# Substitutions in a minibinder against a cupin barrel protein

The starting design was an 83-residue helical minibinder that lay across loops and strands of its target, a Cupin 2 conserved barrel domain protein from the Terrabacteria group.

Target: MQVIRKGSAPVERGTTFTGETTLERYLAGGAEGISLSVVHFKDGSRTHWHEHPGEQILFILEGRGRVGTEDEEIEVGPGDVIYTGPGERHWHGAAPGASMTHISITRGGPPVWGEPPE

Starting design: SLLERRIADALRRLRAALPKADRNPFSADFAYAYHYVQEAMGPGADPAEVERRIRERARGAVEPFFRRHPHVRRLFDEIFGPR

The two are predicted to dock like this:
Amino acid sequence: MQVIRKGSAPVERGTTFTGETTLERYLAGGAEGISLSVVHFKDGSRTHWHEHPGEQILFILEGRGRVGTEDEEIEVGPGDVIYTGPGERHWHGAAPGASMTHISITRGGPPVWGEPPE
Amino acid sequence: SLLERRIADALRRLRAALPKADRNPFSADFAYAYHYVQEAMGPGADPAEVERRIRERARGAVEPFFRRHPHVRRLFDEIFGPR
């Protein structure tokens, strides 16, 4: 059993985002384990398009978010859960002019990053 | 990186050539091959050699999709070259 305290992870700037986004990586499980990060989006920042080899779960903590696939775009808020399956191409981030914070839980290894969303 | 952009563009084009039901399973199998090679080669490896190994491993991983969709195999070969 391991307890990892809030604020104990280094704050890193993200590189596959459209704007200012920082993340705290609490678990780095690799291909065989579970990864967990807290991600902070500022001023409408969004991920690039991406897919994971395994599952991704997002839990919205604060603010107003948006999530998108090739077929739909949905606004999300605190308490909402987003699930993406293996290979599901998507993006997510803060709504225009807003900030958003979420937990990201992934399995199966890192994503394949694509282009910025429109 | 240039390699990441090339791989992302390739995957986008290949997905578009597949029926919707096959897109996510294809991407998952491709992504496992991509991740495996990157982890095995490490951060200092020659990008051209990394791309070659990804191409080889991904071809094997997604072969079942090529059998069902021969035009996707042709597109893969156009993008990466045969073997």

The binder's second helix ran along target loops rich in glycine and proline, around Pro53, Gly87 and Pro110, while its first helix reached target Glu51, Glu70 and Val112. All structures and outcomes here were computed, not measured. Each round substituted binder residues in the running best, and only improvements were carried forward.

## Round 1: arginine 23 to valine

Binder Arg23 only grazed target Glu70. With valine there, predicted affinity fell. The variant could not be placed reliably; the arginine may have offered longer-range attraction to this acidic patch.

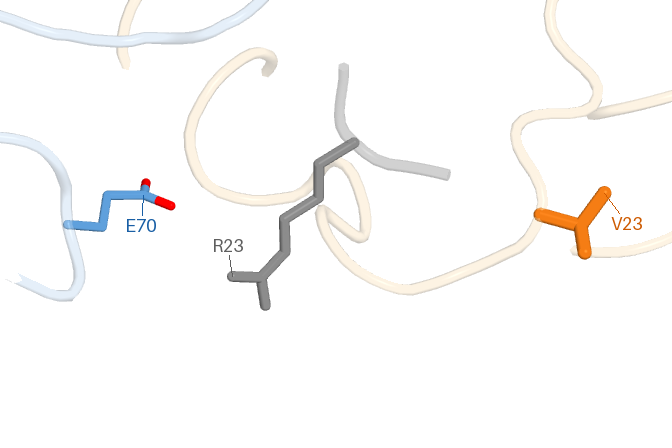
Arginine 23 (gray) to valine (orange), overlaid on the earlier pose beside target Glu70 (blue). Each close-up shows one of several predicted models, with close polar atoms joined by dashes; the text goes by what most predictions agree on, which may be fewer bonds.

## Round 2: alanine 31 to isoleucine

Binder Ala31 rested against target Pro53. The isoleucine variant showed better predicted binding and became the running best. Ile31 also reached target Glu51 and Val112, probably filling space that a methyl group had left empty. Elsewhere, binder Glu4 picked up target Trp113.

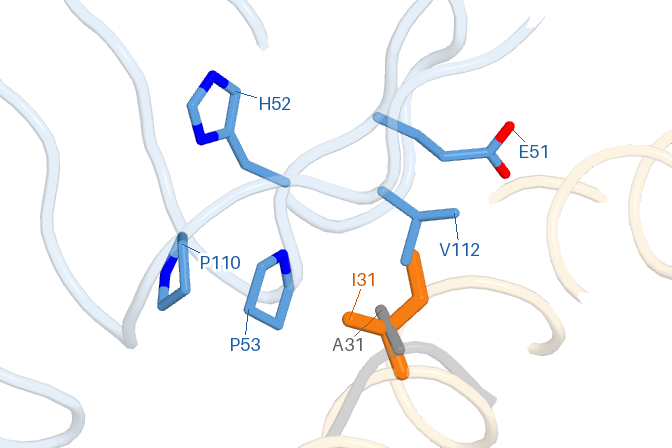
Alanine 31 to isoleucine, among target Glu51, Pro53 and Val112.

## Round 3: tyrosine 36 to arginine

Binder Tyr36 had no lasting target contact. Arginine was predicted to bring little change from the running best and was not kept. It merely brushed target Ala31 and Glu32, apparently too lightly to matter.

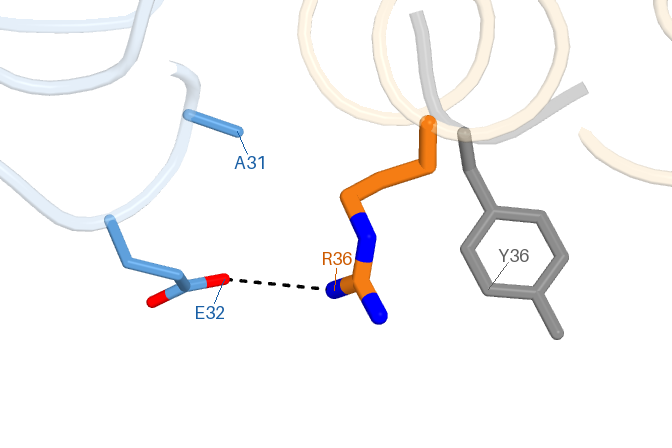
Tyrosine 36 to arginine, near target Ala31 and Glu32.

## Round 4: arginine 15 to glutamine

Binder Arg15 formed salt bridges with target Glu51 and Glu70, hydrogen-bonded to the Gly87 backbone and lay against Arg89. Glutamine made a far worse predicted binder, with no dependable placement. Shorter and neutral, it probably could not sustain that network.

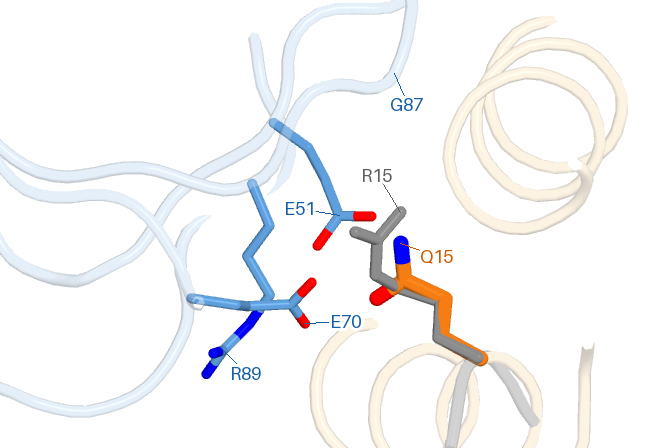
Arginine 15 to glutamine, overlaid on the earlier pose with target Glu51, Glu70, Gly87 and Arg89.

## Round 5: glutamate 4 to tyrosine, asparagine 24 to lysine, tyrosine 32 to phenylalanine

Binder Glu4 contacted target Trp113, Asn24 met target Gly87 and Glu88, and Tyr32 covered target Pro53 and Gly108. Replacing all three brought a large loss of predicted affinity. No convincing complex emerged, and no single substitution could be blamed.

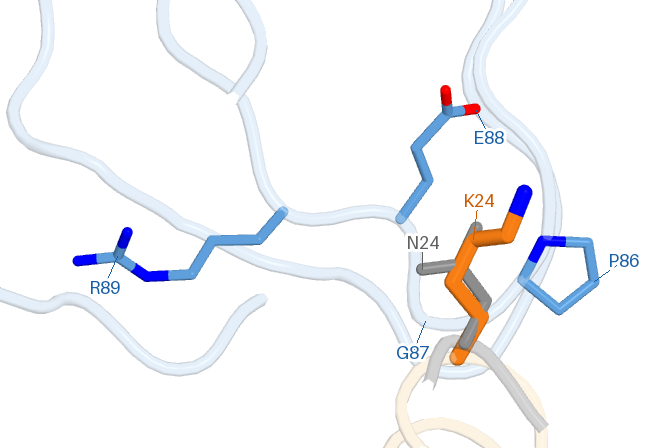
Asparagine 24 to lysine, beside the target loop from Pro86 to Arg89.

## Round 6: lysine 20 to arginine, alanine 28 to glycine, tyrosine 32 to lysine

Binder Lys20 paired with target Asp71, Ala28 sat against target Pro53 and Pro86, and Tyr32 against target Pro53 and Gly108. The variant showed much poorer modelled binding, and its position was uncertain. Glycine may have loosened the helix, though its effect was not isolated.

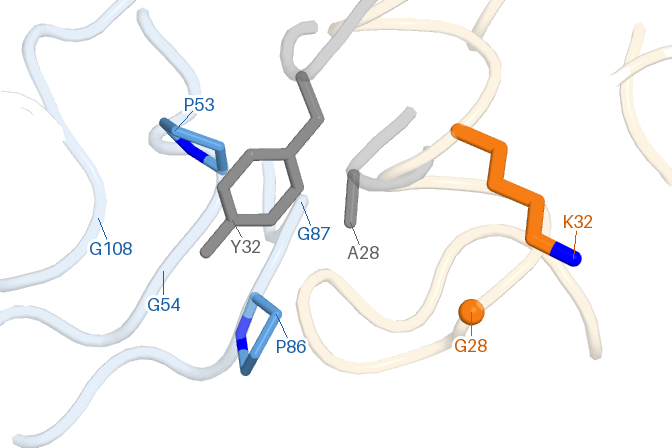
Alanine 28 to glycine and tyrosine 32 to lysine, overlaid on the earlier pose near target Pro53, Pro86 and Gly108.

## Round 7: histidine 35 to asparagine

Binder His35 leaned on target Pro110 and hydrogen-bonded to its backbone. Asparagine was a predicted improvement on the running best and was kept. It preserved both interactions, suggesting that a smaller polar group fitted this loop more comfortably.

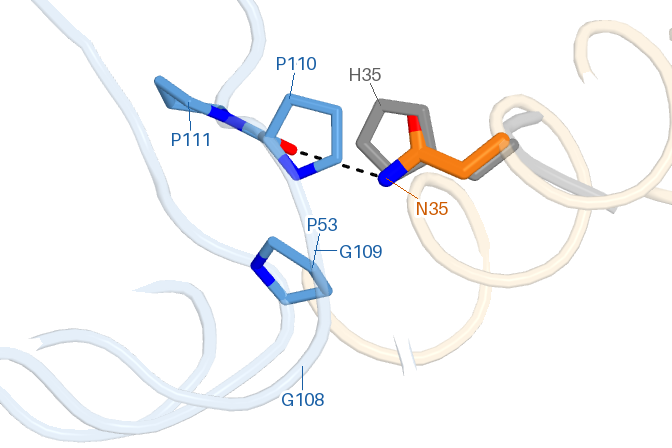
Histidine 35 to asparagine, beside target Gly108, Gly109 and Pro110.

## Round 8: glutamine 38 to alanine

Binder Gln38 made no persistent contact with the target. Alanine gave a far worse binder in the prediction, with no trustworthy pose. The contacts did not explain this.

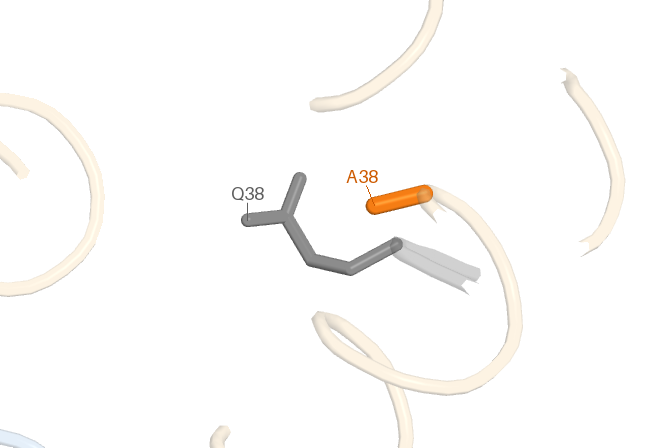
Glutamine 38 to alanine, overlaid on the earlier pose, with no target residue close enough to draw.

## Round 9: tyrosine 34 to lysine

Binder Tyr34 lay against target Val112. With lysine, predicted affinity dropped sharply, and the binder's placement became unclear. Losing the ring's nonpolar contact may have been costly in this version of the interface.

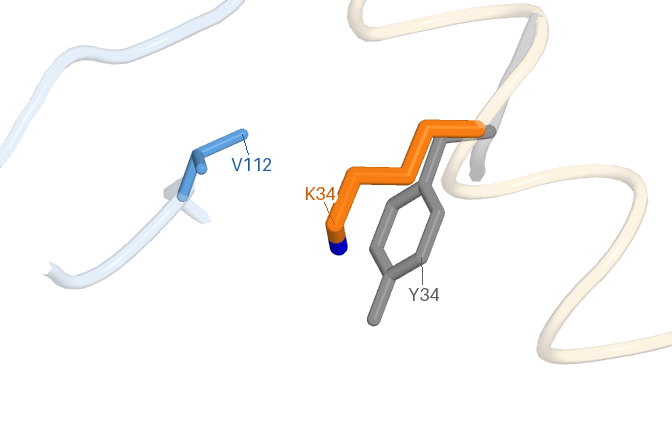
Tyrosine 34 to lysine, near target Val112.

## Round 10: serine 27 to alanine, isoleucine 31 to valine, asparagine 35 to histidine

Binder Ser27 hydrogen-bonded to target Glu51, Ile31 nestled among target Glu51, Pro53 and Val112, and Asn35 bonded to the target's Pro110 backbone. The variant showed poorer predicted binding. Both hydrogen bonds disappeared, and Val31 touched target Pro111 in place of Glu51. Any of these changes could have contributed.

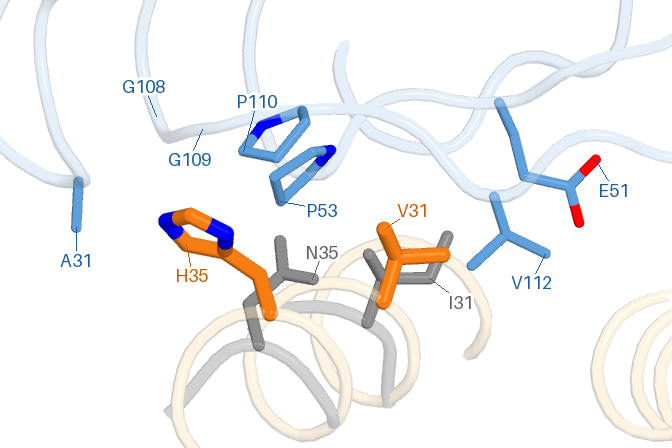
Isoleucine 31 to valine and asparagine 35 to histidine, with target Glu51, Pro53, Pro110 and Val112.

## Round 11: arginine 5 to asparagine, arginine 15 to glutamine, isoleucine 31 to valine

Binder Arg5 had no regular target partner, Arg15 held target Glu51 and Gly87, and Ile31 met target Glu51, Pro53 and Val112. The computed result was a large regression from the running best, without a credible pose. Losing Arg15 was a likely cause, given round 4.

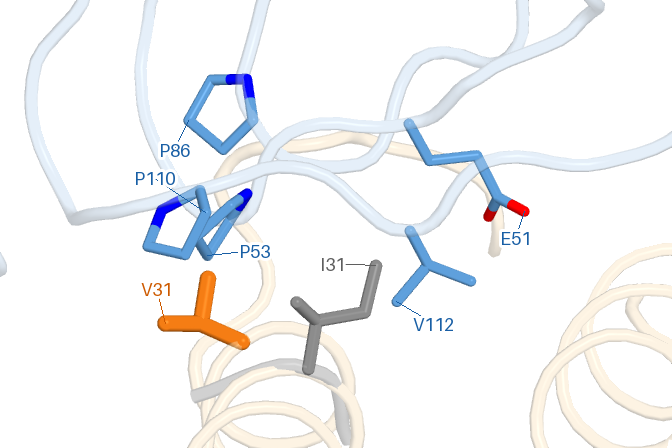
Isoleucine 31 to valine, overlaid on the earlier pose among target Glu51, Pro53 and Val112.

## Round 12: glutamate 4 to glutamine

Binder Glu4 touched target Trp113 and hydrogen-bonded to its backbone. Glutamine made a worse predicted binder. It stayed against Trp113 but lost the bond, perhaps because an amide is a weaker acceptor than a carboxylate. New bonds from binder Asn35 and Glu39 to the target backbone apparently did not compensate.

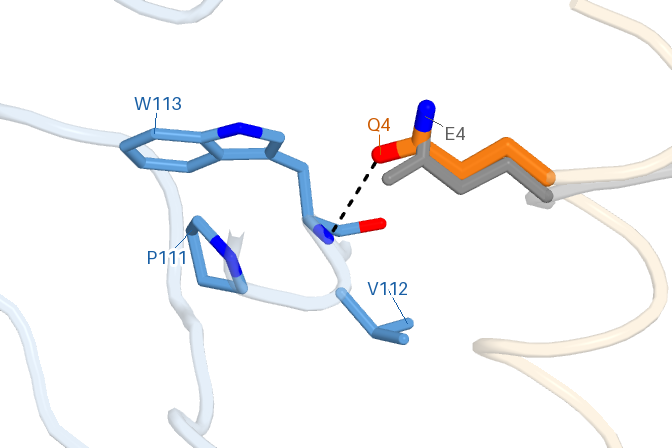
Glutamate 4 to glutamine, beside target Pro111, Val112 and Trp113.

## Round 13: tyrosine 32 to arginine, tyrosine 34 to lysine, tyrosine 36 to arginine

Binder Tyr32 covered target Pro53 and Gly108, Tyr34 met target Val112, and Tyr36 lacked a steady partner. Replacing them brought a large gain in predicted affinity, and all three substitutions were carried forward.

Arg32 hydrogen-bonded to the target's Pro53 backbone, Arg36 formed a salt bridge with target Glu32, and Lys34 scarcely reached target Val112. Binder Asn35 and Glu39 gained bonds to the backbone of target Gly108 and Ala31, respectively, while binder Glu4 let go of target Trp113. Alone, Arg36 had been neutral and Lys34 very harmful, so the gain probably depended on context, perhaps with Arg32 seating the helix for these polar contacts.

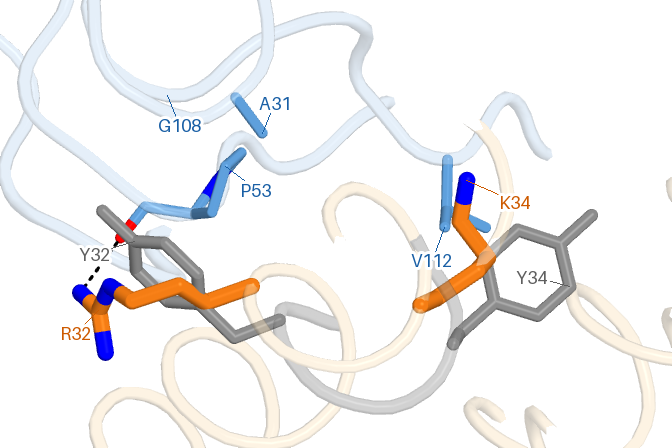
Tyrosine 32 to arginine and tyrosine 34 to lysine, with target Ala31, Pro53, Gly108 and Val112.

## Round 14: arginine 5 to glutamine, alanine 16 to lysine, valine 62 to leucine

Binder Arg5 and Ala16, in the first helix, and Val62, in the third, had no stable target contacts. The variant showed essentially unchanged predicted binding and was set aside. The new residues did not engage the target either, which probably explained the result.

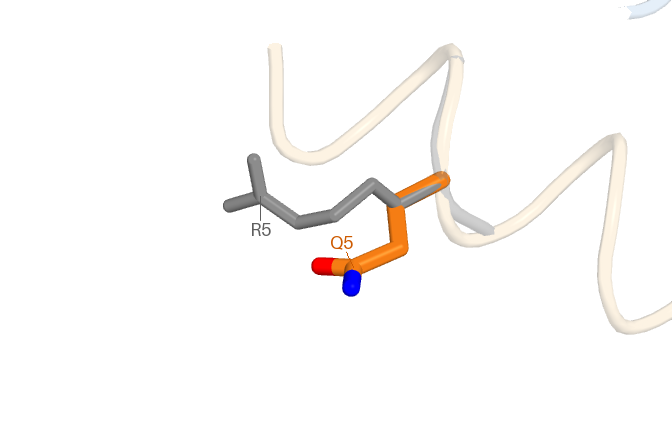
Arginine 5 to glutamine, with no target residue near enough to show.

## Round 15: asparagine 35 to histidine

Binder Asn35 now bonded to the backbone of target Gly108 and Pro110. Restoring histidine was a predicted regression from the running best. It kept those bonds and added contact with target Pro53 and Gly109, but binder Glu39 lost its bond to target Ala31. The bulkier ring may have shifted the helix, at a cost that new salt bridges to target Glu70 did not offset.

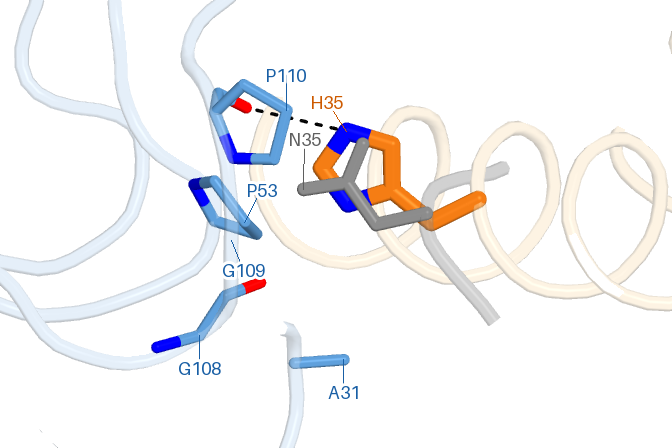
Asparagine 35 to histidine, near target Ala31, Pro53, Gly108 and Pro110.

## Round 16: serine 27 to arginine

Binder Ser27 bonded to target Glu51 and sat against Gly87. Arginine made a much worse binder in the model. It pressed on Glu51 and bonded to the Gly87 backbone, while binder Arg15 lost both partners and paired with target Glu70. The long side chain seemed to have displaced Arg15.

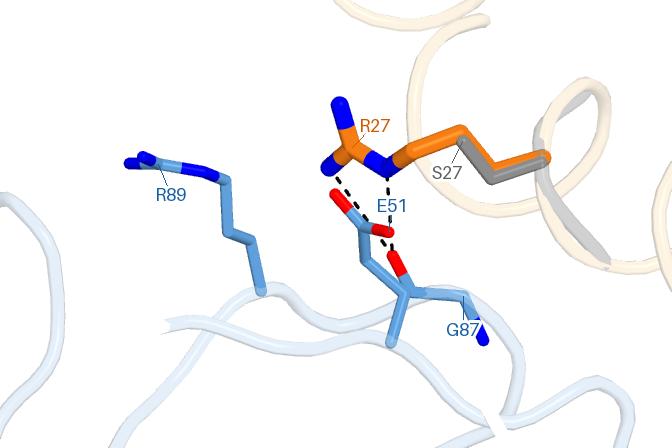
Serine 27 to arginine, among target Glu51, Gly87 and Arg89.

## Round 17: asparagine 24 to histidine, alanine 28 to threonine, glutamate 39 to valine

Binder Asn24 met target Gly87 and Glu88, Ala28 met target Pro53 and Pro86, and Glu39 bonded to the target's Ala31 backbone. Predicted affinity fell steeply with the three replacements, and no reliable arrangement emerged. Crowding at positions 24 and 28 or loss of the Glu39 bond could have been responsible.

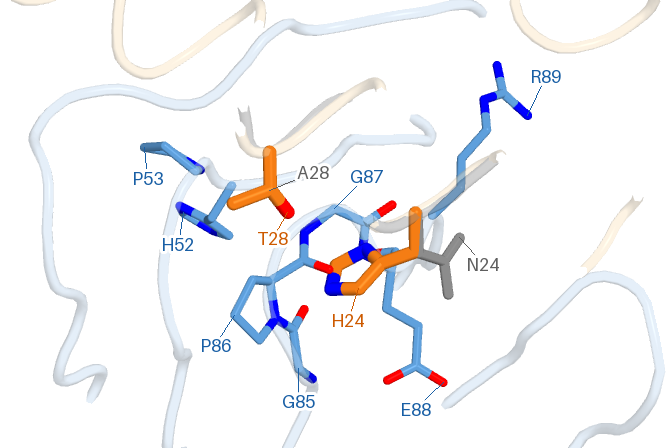
Asparagine 24 to histidine and alanine 28 to threonine, overlaid on the earlier pose near target Pro53, Pro86, Gly87 and Glu88.

## The final design and what the predictions favored

The best design came from round 13 and carried Ile31, Arg32, Lys34, Asn35 and Arg36. It was predicted to bind far better than the start, with a confidently modelled interface.

Final design: SLLERRIADALRRLRAALPKADRNPFSADFIRAKNRVQEAMGPGADPAEVERRIRERARGAVEPFFRRHPHVRRLFDEIFGPR

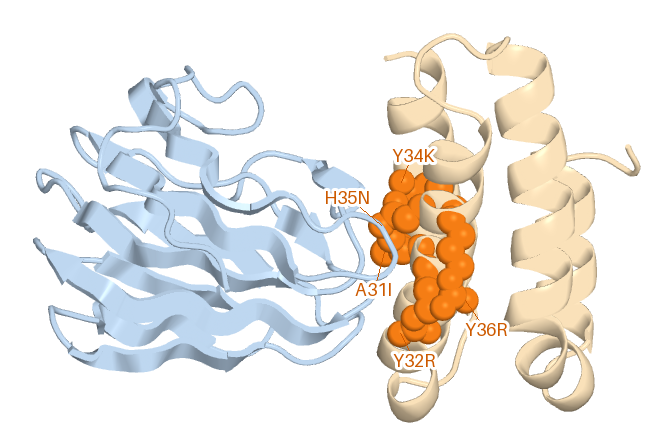
The final complex, with the target pale blue, the binder pale orange and side chains changed from the start as orange spheres.

The predictions favored a binder with arginine at 15 and a small hydrogen-bonding residue at 27, both addressing target Glu51 and Gly87. They preferred a branched nonpolar isoleucine at 31, between target Pro53 and Val112, and a compact asparagine at 35 for the target backbone at Gly108 and Pro110. Basic residues at 32, 34 and 36 were favored as a set, with Arg36 reaching target Glu32. Binder Lys20, Asn24, Ala28 and Glu39 also lined the interface, though none was tested alone.

The predictions argued against removing the charge at binder position 15, adding bulk at 27 or 35, or introducing lysine at 34 by itself. They also disfavored valine at 23 and alanine at 38, so having little target contact did not make a residue safe to replace.